Engineer: The binder covers a surface of helices and loops on the Xre/MbcA/ParS-like antitoxin toxin-binding domain-containing protein from Pseudomonas.

The target sequence is: MQPEQRNAVALRAAMTVLEQWKASPGQIQDILQIPAGNLDLSQEQLHRISIVLNIHEVLRTVFENPLNVYGFPAMKNDNPFFCGKSPLEVMAQGDMASLQATLKHVESLMNNGGW

The starting nanobody, numbered sequentially along its chain, is: QVQLQESGGGLVQAGGSLRLSCAASGSLSIVYSTGWYRQAPGKLRELVAAILSSGSTNYADSVKGRFTISRDNAKNTVYLQMNSLKAEDTAVYYCNAYAASGGRFRFYWGQGTQVTVSS

In silico complex, binder last:
């Protein structure tokens, strides 16, 4: 598979995940920062895609039911890291640090039962 | 609305065994994890064991090989089998769930059950 075909597949997968999380068009734009119709993706844009897909993969190891995998990022969350916001809302702040911290936090939740 | 109730604590000699139970009542829509924490006097509450919705488990290093967490979904009950107990295991043990109710993820805690290990 050619590199541009892999990138297009990854982008579509990330879009599907974000749609299943019920992200608004504005939230998707803030998270991925990819202009409409642009498939010449930067390394930062590829990294943003990767973070979305990695969060999804961690949640798949936590939940048996696919609907719960998609439900967690969409729901408000009293965990101190999320502070009453949903994981999706935190990611939609748009800076790379918020995305990376969200992935690290979700990975840690898998290992420590939600602290 | 959601309540967690621990049972099975007590006094036991070192080397002995206990089985803790945690029964959940109320409506939970999505469960991320359930588990056990413990707190000895003057110390911080620490994770002992957790079981994820998928069935995957995680243990504190201090209890690996001695404690086993399990779940009976039909009874909405999580268990902690504690073998080869040591004096350092003396603590109040708390059941915990990280779960959604009413569209919001929260931490739910039981009242705690005392485990005392004598030599």
């Amino acid at each position: 598979m050619q590199p541009e075909q892999r990138n297009a597949v990854a982008l579509r997968a990330a879009m599907t995940v974000l749609e299943q999380w019920k992200a608004s068009p504005g939230q998707i734009q803030d998270i991925l920062q990819i202009p409409a119709g642009n498939l010449d993706l930067s390394q930062e844009q590829l990294h943003r895609i990767s973070i979305v897909l990695n969060i999804h993969e961690v949640l798949r190891t936590v939940f048996e039911n696919p609907l719960n995998v998609y439900g967690f990022p969409a729901m408000k969350n009293d965990n101190p890291f999320f502070c009453g916001k949903s994981p999706l809302e935190v990611m939609a702040q748009g800076d790379m640090a918020s995305l990376q911290a969200t992935l690290k936090h979700v990975e840690s939740l898998m290992n420590n039962g939600g602290w | 609305q959601v309540q967690l109730q621990e049972s099975g604590g007590g006094l036991v000699q070192a080397g002995g065994s206990l089985r803790l139970s945690c029964a959940a009542s109320g409506s939970l829509s999505i469960v991320y994890s359930t588990g056990w924490y413990r707190q000895a006097p003057g110390k911080l509450r620490e994770l002992v064991a957790a079981i994820l919705s998928s069935g995957s488990t995680n243990y504190a290093d201090s209890v690996k090989g001695r404690f086993t967490i399990s779940r009976d979904n039909a009874k909405n009950t999580v268990y902690l089998q504690m073998n080869s107990l040591k004096a350092e295991d003396t603590a109040v043990y708390y059941c915990n769930a990280y779960a959604a109710s009413g569209g919001r993820f929260r931490f739910y805690w039981g009242q705690g059950t005392q485990v005392t290990v004598s030599s």

Analyst: Every structure and every gain, loss or tie here is a computational estimate, not a measurement.

Engineer: In the binder's CDR3, Tyr98 packs against the target's Phe72, Leu109 and Gly114 and hydrogen-bonds to Asn77. What does tyrosine 98 to leucine do?

Analyst: Predicted affinity is far lower, and no reliable binding pose emerges. Leucine lacks both the broad ring and the hydroxyl, so either loss could be responsible.

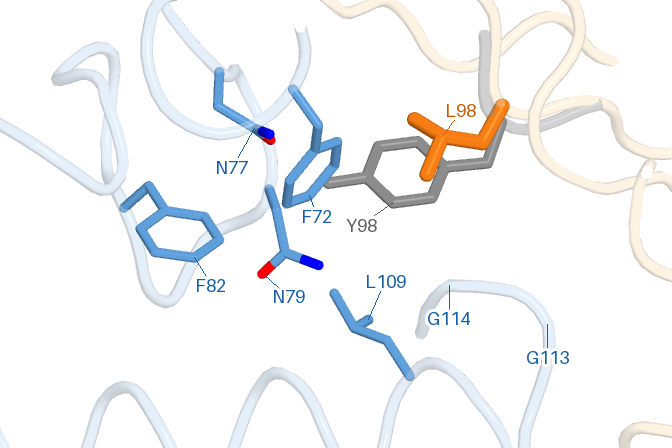
Tyrosine 98 (gray) to leucine (orange), overlaid on the earlier pose, with target residues including Phe72, Asn77 and Leu109 in blue. The close-ups each come from a single predicted structure, whose polar contacts are dashed; a bond that most other predictions lack is treated as absent in the text.

Engineer: Next is phenylalanine 105 to proline. This CDR3 residue lies against the target's Phe72, Met75 and Asn77, with backbone hydrogen bonds to Lys76 and Asp78.

Analyst: It comes out far behind in the prediction, with its placement uncertain. Proline removes the aromatic ring and the backbone NH, probably disrupting packing and backbone pairing together.

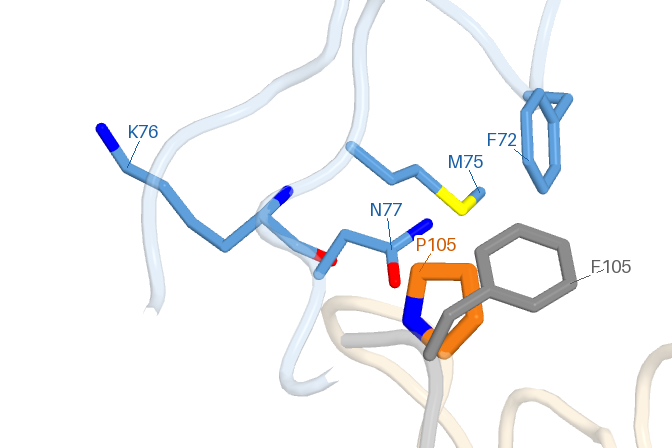
Phenylalanine 105 to proline, overlaid on the earlier pose beside target Phe72, Met75 and Lys76.

Engineer: What about leucine 52 to valine, where CDR2 meets the target's Val62 and Met110?

Analyst: That variant ranks lower and has no dependable pose. Valine is still hydrophobic, but may be too short to reach both partners.

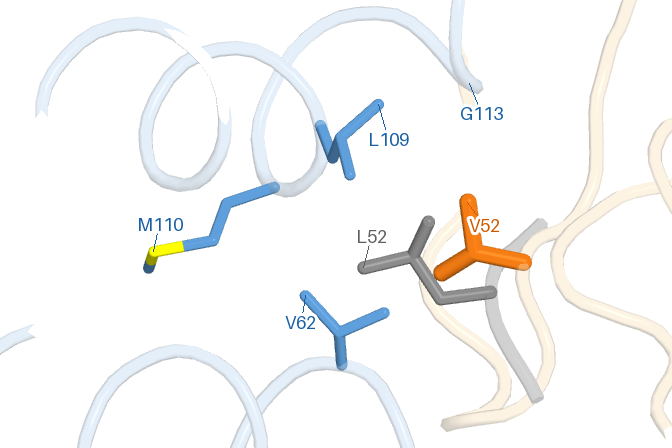
Leucine 52 to valine, near target Val62 and Met110.

Engineer: Its neighbour Ser53 rests on the target's Phe63. How does serine 53 to threonine fare?

Analyst: Predicted affinity is lower. Threonine touches Val62 as well as Phe63, so added contact need not help. Its branched side chain may fit this turn awkwardly.

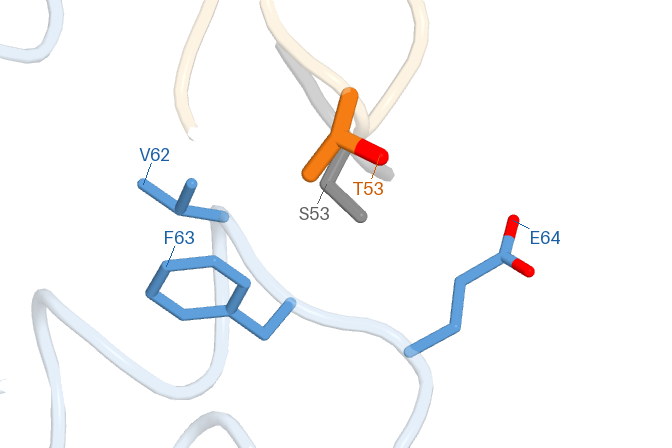
Serine 53 to threonine, near target Val62 and Phe63.

Engineer: In CDR3, Arg104 packs against the target's Lys76 and Asp78, forming a salt bridge with the latter. And arginine 104 to tyrosine?

Analyst: It ranks far lower, without a convincing pose. Tyrosine offers bulk but no positive charge, which likely matters beside an aspartate.

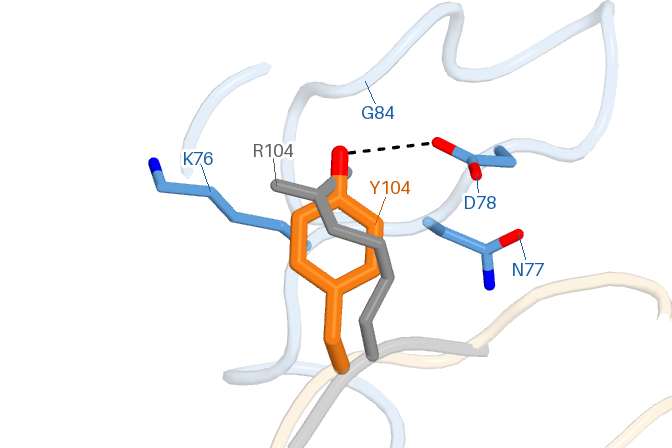
Arginine 104 to tyrosine, near target Lys76 and Asp78.

Engineer: Gly103, also in CDR3, only grazes the target's Met75 and Lys76. What happens with glycine 103 to alanine?

Analyst: The variant comes out behind in the prediction. Alanine grazes the same pair, and the binder's Phe107 picks up the target's Pro80. These contacts don't explain the drop.

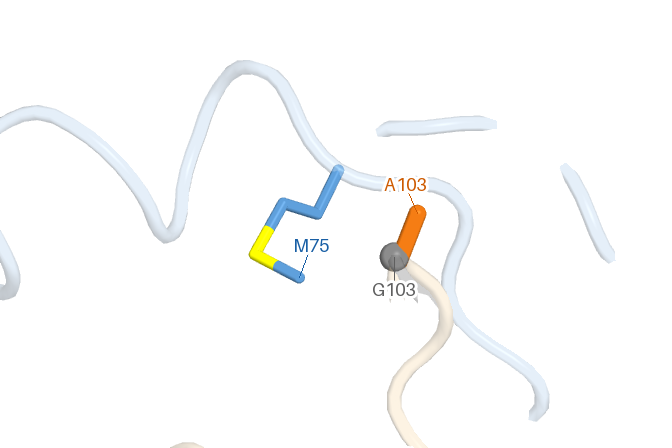
Glycine 103 to alanine, near target Met75.

Engineer: In CDR1, Ile30 nestles against the target's Phe63, Asn68 and Met75. What about isoleucine 30 to phenylalanine?

Analyst: Predicted affinity is much lower, and the binder cannot be placed reliably. The site may suit a compact hydrophobic group and leave too little room for a rigid ring.

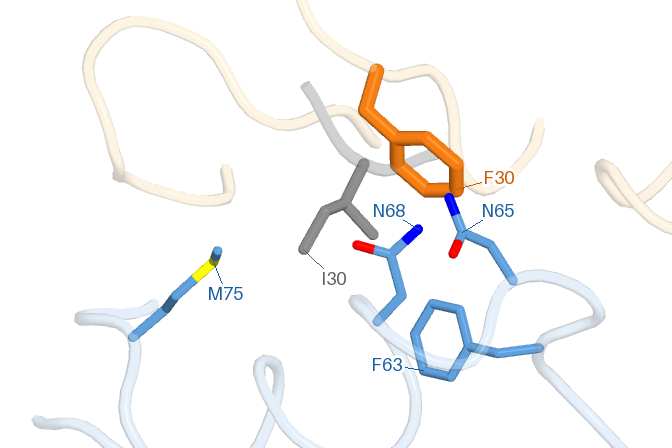
Isoleucine 30 to phenylalanine, near target Phe63, Asn68 and Met75.

Engineer: Back at the salt bridge to the target's Asp78, how does arginine 104 to glycine compare?

Analyst: It ranks far lower, with no trustworthy pose. Both a large and a tiny neutral replacement fare badly, suggesting that arginine's charge and reach matter.

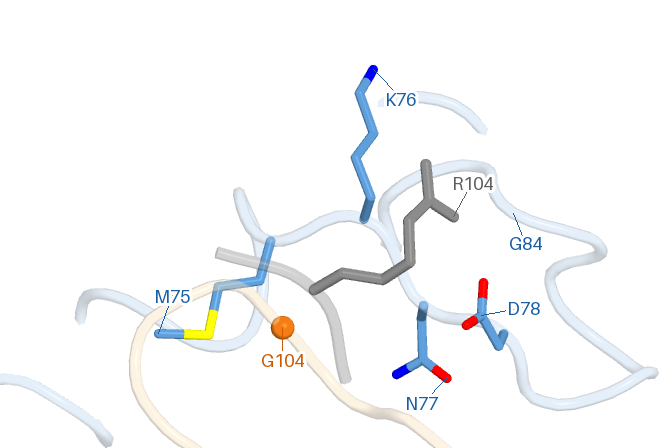
Arginine 104 to glycine, near target Lys76 and Asp78.

Engineer: Ser56 in CDR2 just brushes the target's Thr61. What does serine 56 to alanine do?

Analyst: Predicted affinity is about the same, and the current lead stays. Alanine makes no lasting contact, so that light touch probably contributes little.

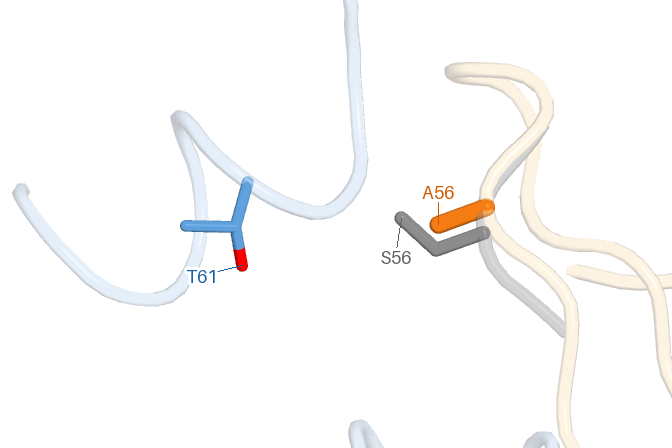
Serine 56 to alanine, near target Thr61.

Engineer: Phe107 in CDR3 lies against the target's Asn79, Gly114 and Trp115. And phenylalanine 107 to glutamine?

Analyst: It comes out far behind in the prediction, and its pose is unresolved. Perhaps this long, flexible amide gives up the ring's packing without finding a compensating hydrogen bond.

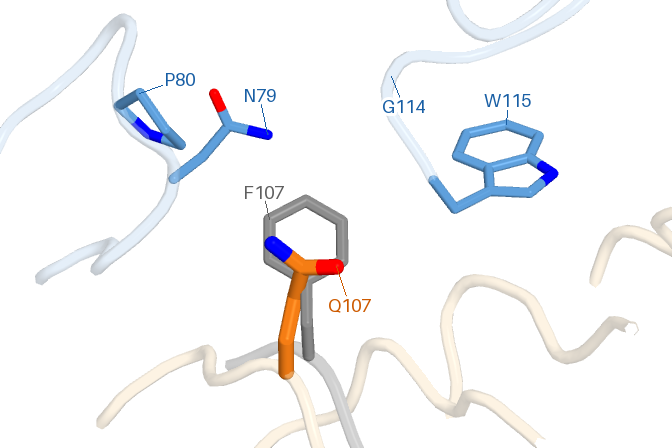
Phenylalanine 107 to glutamine, near target Asn79, Gly114 and Trp115.

Engineer: Tyr32 in CDR1 sits among the target's Val62, Phe63, Phe72 and Leu109. What about tyrosine 32 to phenylalanine?

Analyst: Predicted affinity is higher, and this variant becomes the current lead. The ring keeps the same partners. All are hydrophobic, so removing the hydroxyl probably avoids the cost of burying an unpaired polar group.

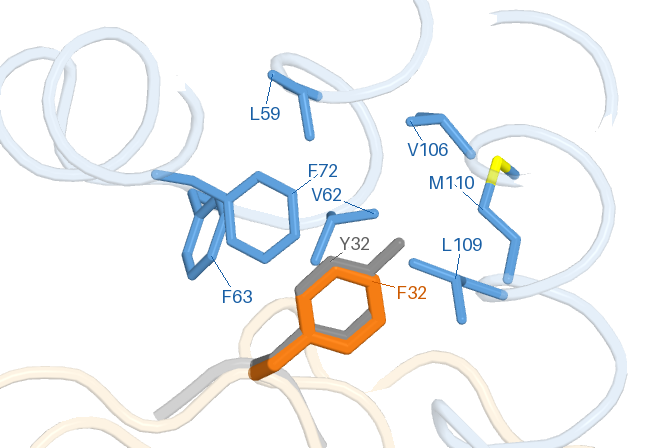
Tyrosine 32 to phenylalanine, among target Val62, Phe63, Phe72 and Leu109.

Engineer: With Phe32 carried forward, take glycine 102 to glutamate, at a CDR3 position with no persistent target contact.

Analyst: It ranks about level with the current lead and isn't kept. Glutamate finds no steady partner either, and presumably faces solvent.

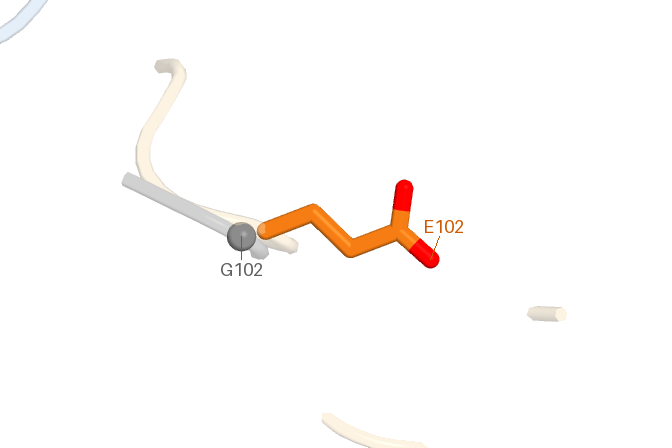
Glycine 102 to glutamate, with no target residue close enough to draw.

Engineer: And glycine 103 to isoleucine, at the fringe of the target's Met75 and Lys76?

Analyst: That ranks lower. Isoleucine still only skims them, while the binder's Leu52 gains contact with the target's Val62. As with alanine, the contacts leave the loss unexplained.

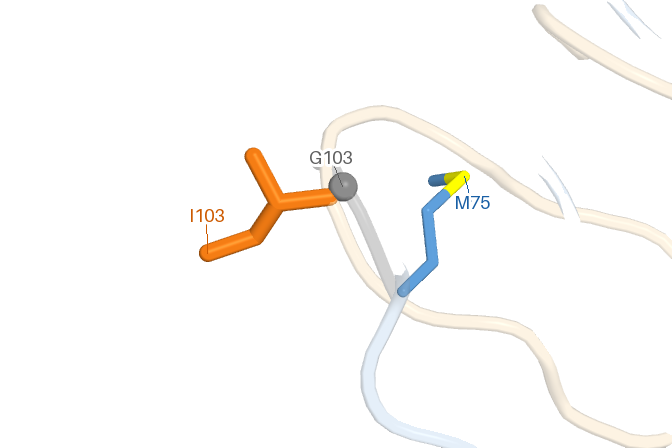
Glycine 103 to isoleucine, near target Met75.

Engineer: Returning to the ring against the target's Asn79, Gly114 and Trp115, what does phenylalanine 107 to asparagine do?

Analyst: It comes out ahead in the prediction and becomes the current lead. Asparagine keeps contact with Trp115 and hydrogen-bonds to the Gly114 backbone. Elsewhere, the binder's framework Tyr37 gains a hydrogen bond to the Trp115 backbone, and Leu52 packs against the target's Val62. The binder's Ser33 loses its bond and packing with Gly113, and Ser54 stops packing against Val62.

The shorter amide may meet the target's backbone where glutamine would overshoot. However, the glutamine variant still had Tyr32, so length is not the only difference.

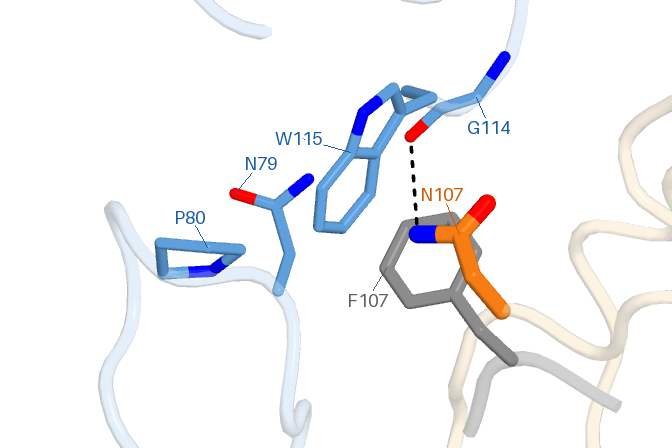
Phenylalanine 107 to asparagine, near target Gly114 and Trp115.

Engineer: With Phe32 and Asn107 in place, what about phenylalanine 105 to aspartate? That ring contacts the target's Phe72, Met75 and Asn77, while its backbone pairs with Lys76 and Asp78.

Analyst: Predicted affinity is far lower, with no credible pose. Unlike proline, aspartate keeps its backbone NH, so the shared loss of the ring likely matters. A negative charge near hydrophobic residues and Asp78 could add to the penalty.

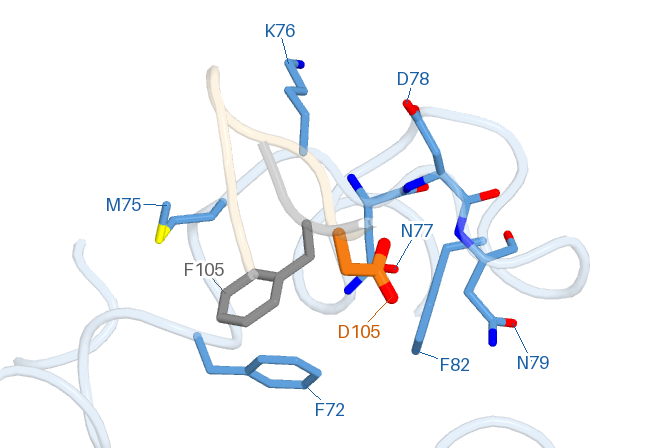
Phenylalanine 105 to aspartate, overlaid on the earlier pose beside target Phe72, Met75 and Asp78.

Engineer: How does glycine 103 to glutamate fare, at that light contact with the target's Met75 and Lys76?

Analyst: Predicted affinity is essentially unchanged, so the current lead stands. The contact stays marginal, and the binder's Tyr37 loses a hydrogen bond to the target's Asn112 backbone. This exposed spot may tolerate a polar side chain better than a hydrophobic one, though the lead has changed since those variants.

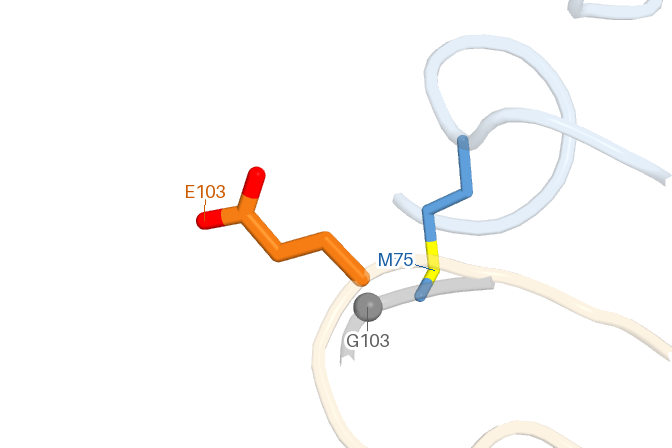
Glycine 103 to glutamate, near target Met75.

Engineer: Which design is best overall?

Analyst: The one combining tyrosine 32 to phenylalanine with phenylalanine 107 to asparagine. It ranks far higher than the start, with a confidently predicted interface.

Its sequence is: QVQLQESGGGLVQAGGSLRLSCAASGSLSIVFSTGWYRQAPGKLRELVAAILSSGSTNYADSVKGRFTISRDNAKNTVYLQMNSLKAEDTAVYYCNAYAASGGRFRNYWGQGTQVTVSS

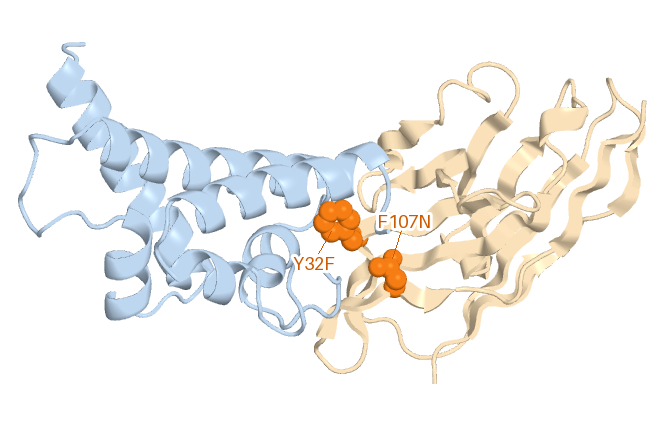
The whole final complex, target pale blue and binder pale orange, with the changed side chains Phe32 and Asn107 as orange spheres.

Engineer: What does this target want from a binder?

Analyst: The predictions favor well-fitted hydrophobic side chains over the target's Val62, Phe63, Phe72, Met75, Leu109 and Met110. On the binder, that means isoleucine at 30, phenylalanine at 32 and 105, leucine at 52, and tyrosine at 98, which also hydrogen-bonds to the target's Asn77.

Around that core, they favor Arg104 joining Arg106 against the target's Asp78, backbone pairing through Ser54 and Phe105, and a short amide at 107 for the target's Gly114 backbone.

They disfavor extra bulk at binder positions 30 and 53, shortening 52, losing the rings at 98 or 105, neutralizing 104, glutamine at 107 and hydrophobic replacements at 103. The changes at 56 and 102 make little predicted difference.